Mutations in a minibinder against a winged helix-turn-helix protein

The target was a winged helix-turn-helix domain-containing protein from Halorutilus salinus.

Target sequence: MSEAETKGDTEPYAEDSVLTAVFGNHAEPKILAALLSEPDQDMNVTRIAELAGVSRKTVYEHLDRFVELGLVEQPREVAGSKMYVIDTEDDAAEKLADFEWGMIDRVAELRE

Starting binder sequence: QTLAERIVEEAKSKSKNVLSFVQNIKKLLKEYESEFESHEDYLETIKEIKRLGDEVPEEYRARR

The predicted pose of the binder on its target:
Amino acid sequence: MSEAETKGDTEPYAEDSVLTAVFGNHAEPKILAALLSEPDQDMNVTRIAELAGVSRKTVYEHLDRFVELGLVEQPREVAGSKMYVIDTEDDAAEKLADFEWGMIDRVAELRE
Amino acid sequence: QTLAERIVEEAKSKSKNVLSFVQNIKKLLKEYESEFESHEDYLETIKEIKRLGDEVPEEYRARR
């Protein structure tokens, strides 16, 4: 996680930057981008916060809503940590990926 | 085989669902970043990837 090399270099798995490019640099699109970057791998809150570029507190503030809405699977507990993953079979989660797919070239054009 | 064709094939081979397919495309675009001759080449490659991958999400849904 040593992306200390330059500013504006905050995209490892929040690479996207597609969601933040469309919706702005807010906690929700950042957290969703982090979850979408690892759709087949559950993660604890610390890892989600690292990928999203926000604090653990901020992740907690939004994550339960994503679970309640069904975008994120009901967490499991592993060694005392709750583990979260986007629900890859959820229709809205798939539509979110379709949205990224549809916007990827437009966002690339914008960034030149 | 074009770079776009290679990227789509690699993403399909690594992915088991729509979300991972889209994510793997994005990861592969970054991995091959040095292969693009210009921003225009990059944009054209993305457009070809979208054309080639247009039916892939339906293939995953049909498997469910």

All structures and binding outcomes described here were computed, and none was measured.

The first mutant was N17T/F21I/K26R. The binder's loop residue Asn17 had hydrogen-bonded to target Asp40, while on helix 2, Phe21 lay against target Trp101 and Lys26 paired with target Glu100. Predicted binding was greatly reduced, so the starting design remained the incumbent. All three interactions disappeared, although Arg26 found target Tyr13. Losing aromatic and polar contacts together probably explained the drop.

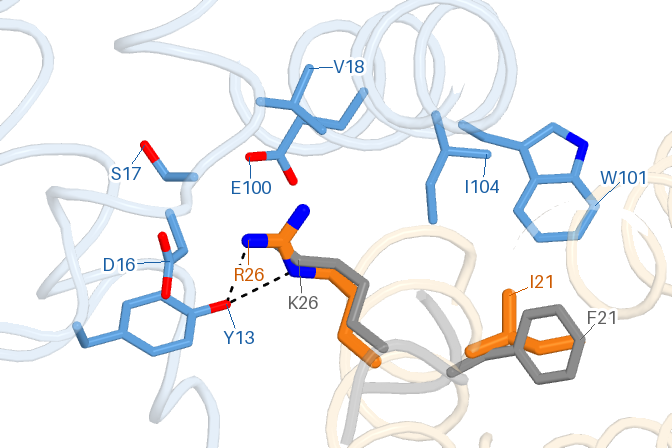
K26R and F21I near target Tyr13, Glu100 and Trp101, with old side chains gray, new ones orange and target residues blue. Only one of the repeated predictions is pictured each time, with dashes for its possible hydrogen bonds; the description keeps to bonds found in a majority of the models.

In L19F/P57I, Leu19 of helix 2 had occupied a largely hydrophobic patch including target Leu36, Pro39, Ile86 and Ala97, and Pro57 of helix 3 had grazed target Asp98. Predicted binding improved, making this the incumbent. Phe19 kept leucine's neighbors, perhaps filling the patch better, and Ile57 reached target Trp101. Either could have supplied the gain.

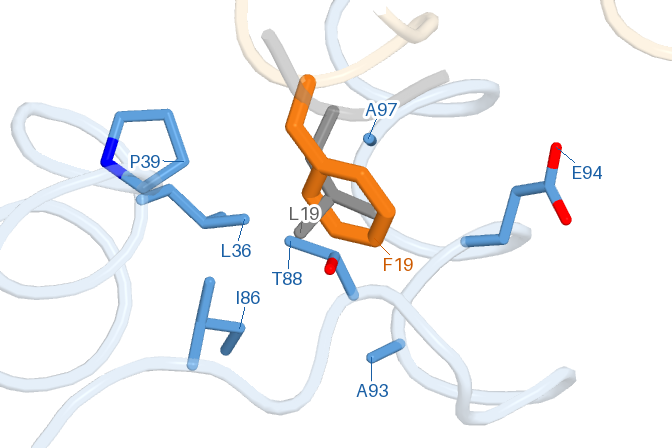
L19F among target Leu36, Pro39, Ile86 and Ala97.

Next came K26R/L43F/D54E. Lys26 had engaged target Tyr13 and Glu100; on helix 3, Leu43 touched target Ala108 and Glu109, and Asp54 hydrogen-bonded to target Trp101. The mutant was computed to be unfavorable and was discarded. Glu54 kept its bond, but Arg26 made only glancing contacts, Phe43 shifted toward target Asp105, and binder Lys47 lost its salt bridge. Arginine again seemed poorly suited to reaching target Glu100.

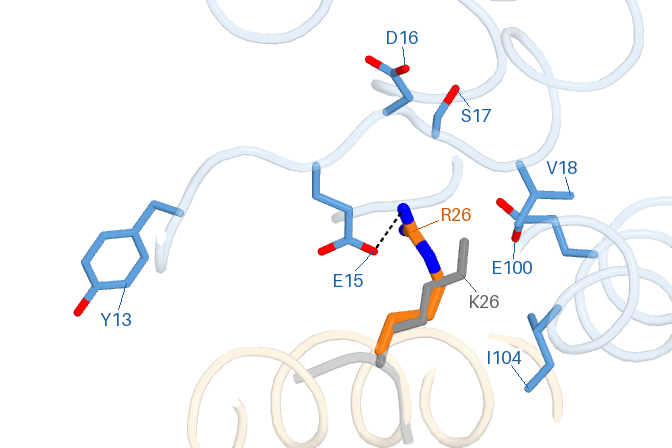
K26R near target Asp16, Val18 and Glu100.

Q23A/H39D changed Gln23 on helix 2, which had hydrogen-bonded to target Tyr13 and Glu100, and His39 on helix 3, which rested against target Glu112. It was predicted to strengthen binding and became the incumbent. Ala23 sat against target Ser37 and Pro39, Asp39 made little contact, and binder Lys27 gained a salt bridge to target Glu38. A smaller residue at 23 may have let the helix settle, though neither mutation was tested alone.

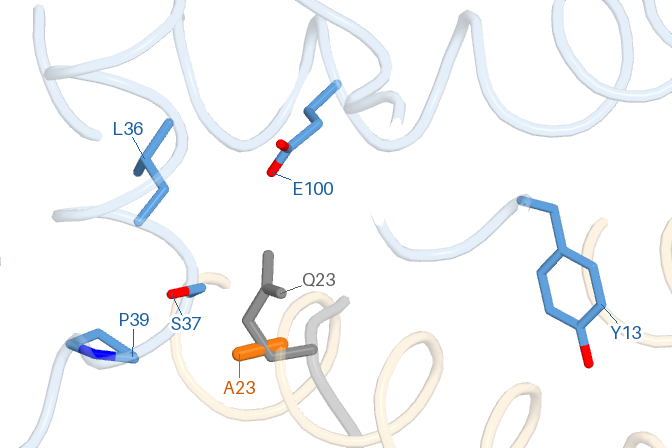
Q23A near target Tyr13, Ser37, Pro39 and Glu100.

F19L/K26Y/K47R altered Phe19 in the hydrophobic patch and two lysines, Lys26 paired with target Glu100 and Lys47, on helix 3, with target Glu109. Predicted binding fell, and the incumbent stayed. Arg47 preserved its salt bridge, but Leu19 no longer reached target Leu36, and Tyr26 offered packing in place of charge pairing. Either loss could have mattered.

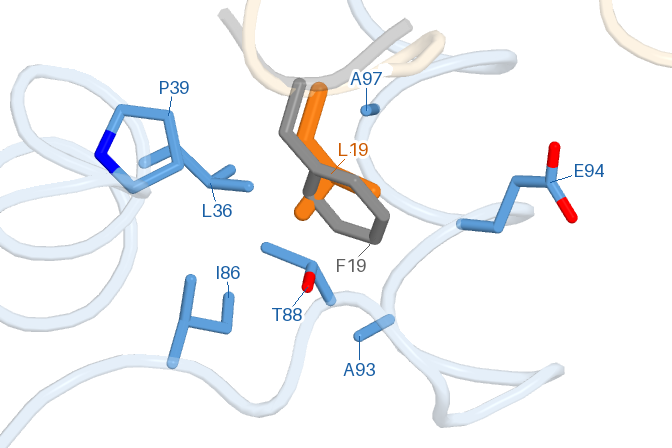
F19L among target Leu36, Pro39, Ile86 and Ala97.

Before E33S/I57E/R64Y, Glu33 on helix 2 lay near target Glu5, Ile57 touched target Trp101, and the terminal Arg64 paired with target Glu94. The combination was predicted to be deleterious and was dropped. Ser33 and Tyr64 had no lasting partners, while Glu57 brought negative charge close to target Asp98. That repulsion and the lost salt bridge probably outweighed any relief at 33.

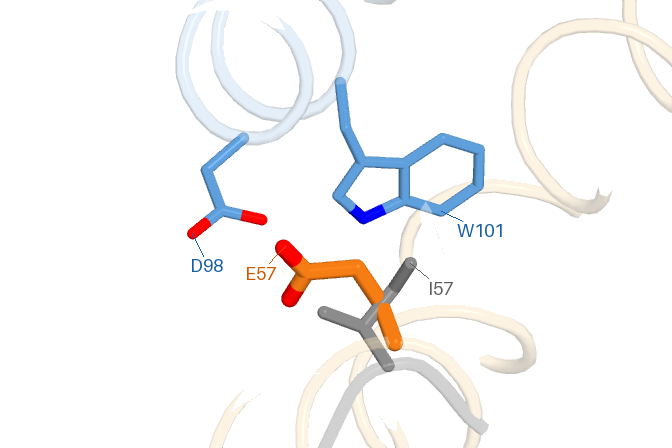
I57E beside target Asp98 and Trp101.

L29P/K30Y changed two helix 2 residues: Leu29 had no consistent target contact, and Lys30 only brushed target Glu15. Predicted binding was reduced, leaving the incumbent in place. Pro29 stayed clear of the target and Tyr30 skimmed target Glu15 and Asp16, so contacts explained little. Proline lacks a backbone amide hydrogen and may have disturbed the helix.

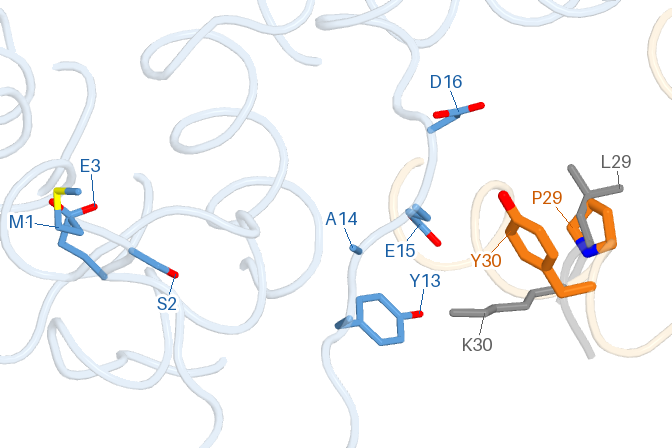
K30Y and L29P near target Glu15 and Asp16.

F19Y/K27H/E33Q replaced Phe19 in its patch, Lys27 paired with target Glu38, and Glu33 near target Glu5. It was predicted to weaken binding and was set aside. Tyr19 added hydrogen bonds to the target backbone at Asp90 and Glu94, His27 traded the salt bridge for a bond to target Ser37, and Gln33 was unengaged. Burying a hydroxyl or losing the charge pair may have cost more than the new bonds returned.

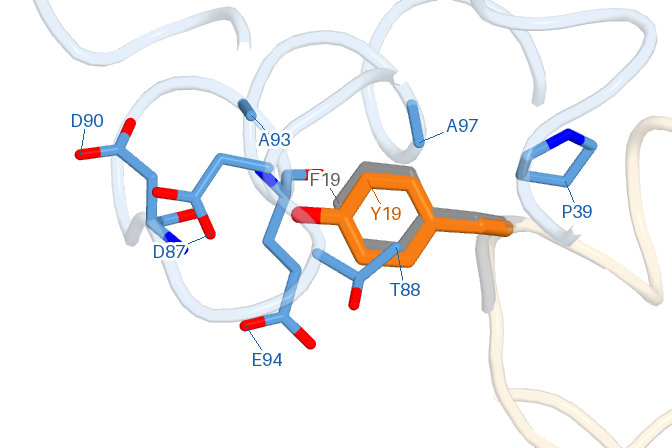
F19Y near target Asp90, Ala93, Glu94 and Ala97.

In L43V/T45S, both on helix 3, Leu43 had touched target Ala108 and Glu109, whereas Thr45 had no regular partner. Predicted binding was essentially unchanged, and the incumbent was retained. Val43 kept both contacts and Ser45 gained none, suggesting that a smaller aliphatic residue sufficed at 43.

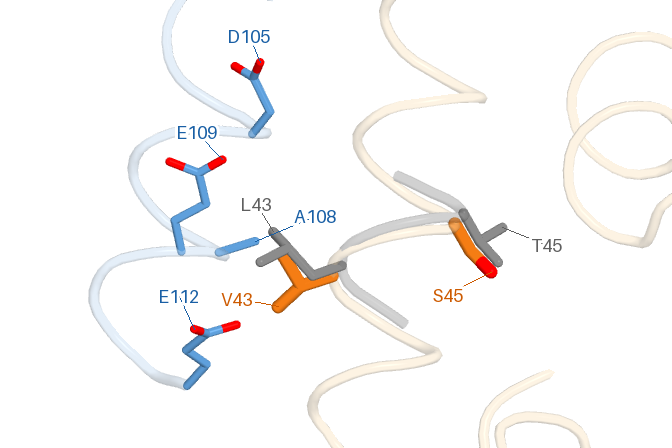
L43V and T45S near target Ala108 and Glu109.

K26Q/I46V/K47R revisited the lysines paired with target Glu100 and Glu109, along with Ile46 of helix 3, which lay against target Asp105 and Ala108. This mutant was computed to be favorable and took over as incumbent. Gln26 hydrogen-bonded to target Glu100 and the backbone of target Val18, Val46 added target Ile104, and Arg47 kept the salt bridge. An amide can both donate and accept hydrogen bonds, which may have suited position 26, but its contribution was not isolated.

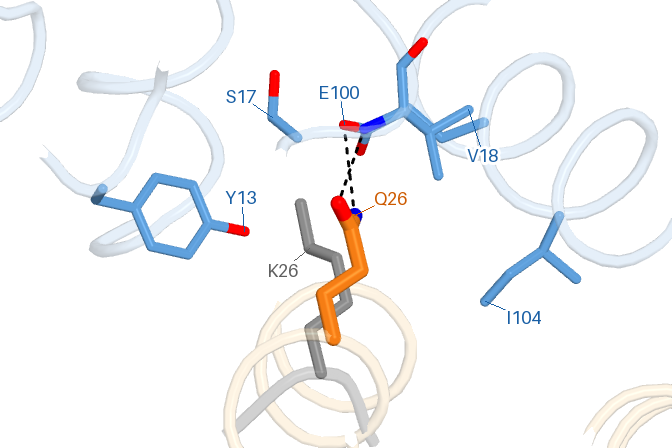
K26Q near target Val18 and Glu100.

I49M/I57L exchanged two helix 3 isoleucines that touched target Trp101. The result was predicted to be neutral, and neither mutation was kept. Met49 and Leu57 both maintained the contact, so the indole ring apparently accepted different aliphatic shapes.

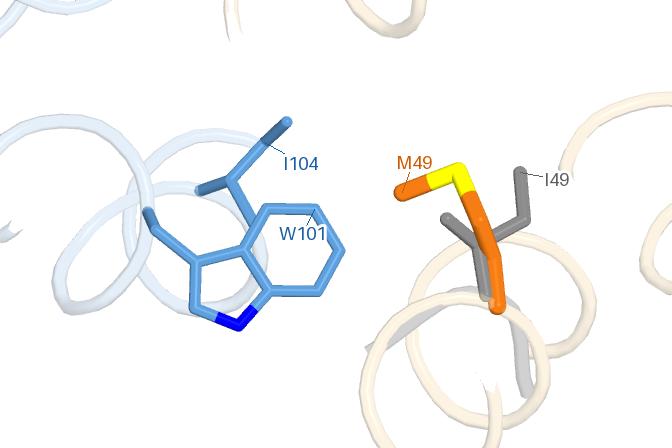
I49M beside target Trp101 and Ile104.

For I25M/R47V, the old partners were target Trp101 for Ile25, on helix 2, and target Glu109 for Arg47. Predicted binding stayed about the same, and the incumbent stood. Met25 still touched the tryptophan, while Val47 lost contact with the target. The salt bridge seemed dispensable, unless a new contact between binder Leu29 and target Ile104 compensated.

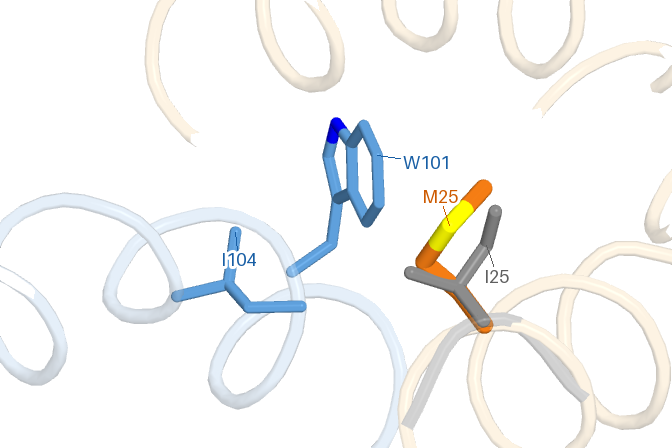
I25M beside target Trp101 and Ile104.

K16S/N17I changed the loop where Lys16 touched target Asp40 and Asn17 hydrogen-bonded to it. This was computed to be neutral and was not adopted. Ser16 disengaged and Ile17 leaned against target Thr88, suggesting that the Asp40 contacts contributed little.

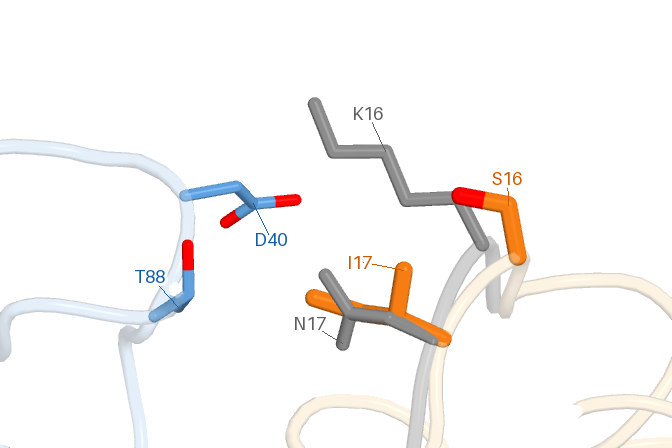
N17I and K16S near target Asp40 and Thr88.

D39S/I57L involved Asp39, by now salt-bridged to target Arg111, and Ile57 against target Trp101. Predicted binding was effectively unchanged, so the incumbent remained. Ser39 hydrogen-bonded to the backbone of target Glu112, and Leu57 kept the tryptophan contact. Position 39 apparently did not require a charge.

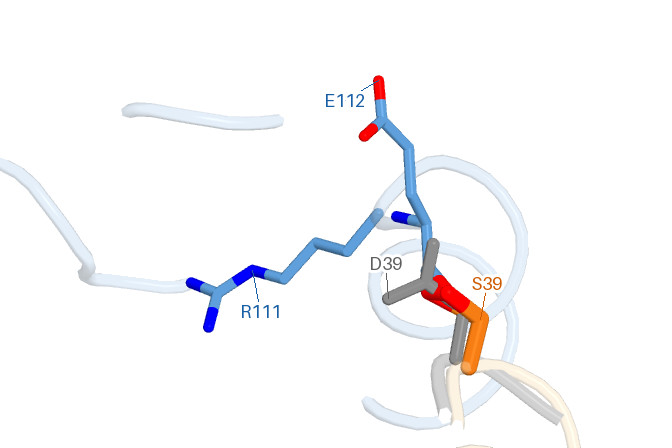
D39S near target Arg111 and Glu112.

In V22R/A23L/L43I, Val22 of helix 2 had rested against target Glu100 and Trp101, Ala23 against target Ser37, and Leu43 against target Ala108 and Glu109. It was predicted to weaken binding sharply and was rejected. Arg22 formed salt bridges with target Glu94 and Asp98, Leu23 added target Pro39, and Ile43 kept its neighbors. However, binder Phe21 lost target Trp101, and binder Gln26 lost its backbone bond. The added bulk probably displaced helix 2.

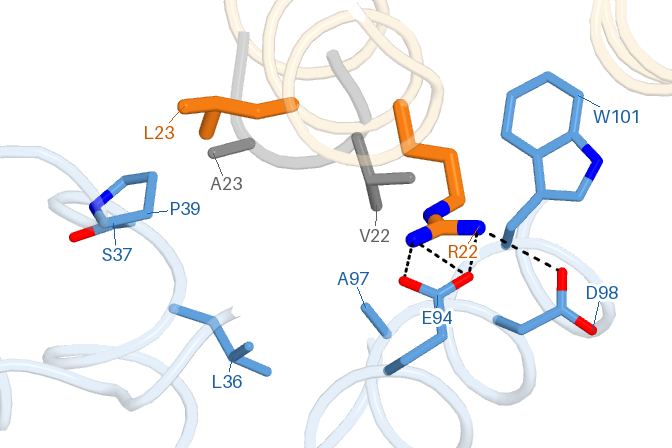
V22R and A23L near target Ser37, Pro39, Glu94, Asp98 and Trp101.

D39N/I49Y replaced Asp39, paired with target Arg111, and Ile49, against target Trp101. Predicted binding was reduced, and the incumbent held. Asn39 hydrogen-bonded to target Glu112, while Tyr49 reached target Ile104 and binder Val46 lost that contact. Since serine at 39 and methionine at 49 had been tolerated, crowding by tyrosine was a likelier cause than the lost charge.

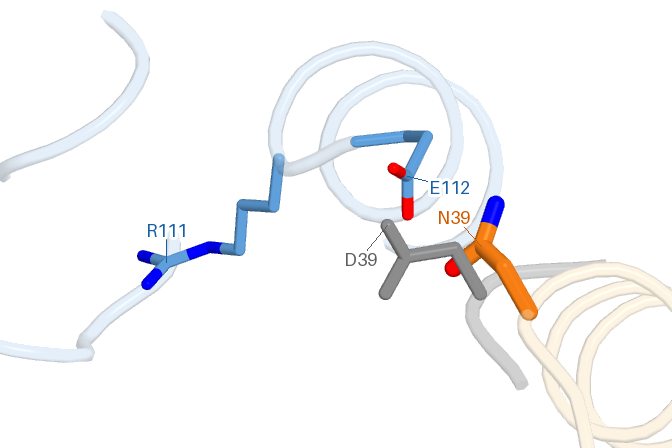
D39N near target Arg111 and Glu112.

The best design overall carried L19F/Q23A/K26Q/H39D/I46V/K47R/P57I. Its predicted binding was greatly improved over the start, and its interface was modelled with confidence.

Final binder sequence: QTLAERIVEEAKSKSKNVFSFVANIQKLLKEYESEFESDEDYLETVREIKRLGDEVIEEYRARR

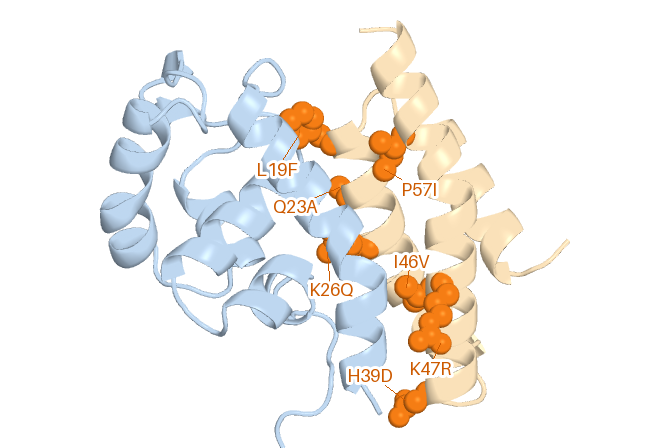
The final complex, with the target pale blue, the binder pale orange and side chains that differ from the start as orange spheres.

The predictions favored two hydrophobic anchors, although mutations always came in groups and individual preferences remained inferences. One was binder Phe19 in the patch around target Leu36, Pro39, Ile86 and Ala97, where mutants with leucine or tyrosine fared worse. The other surrounded target Trp101 with binder Phe21, Val22 and aliphatic residues at 25, 49 and 57. Nearby, the models favored compact residues at binder positions 22, 23 and 46, an aliphatic one at 43, and glutamine at 26 to link target Val18 and Glu100. Binder Lys27 complemented target Glu38, whereas binder positions 16, 17, 39 and 47 were more forgiving.

The changes to avoid, by these predictions, were added bulk at binder positions 22 and 23, arginine or tyrosine at 26, aromatic rings at 43 or 49, proline within helix 2, and negative charge at 57 beside target Asp98. Extra hydrogen bonds or salt bridges did not reliably improve predicted binding, particularly when the packing around target Trp101 was disturbed.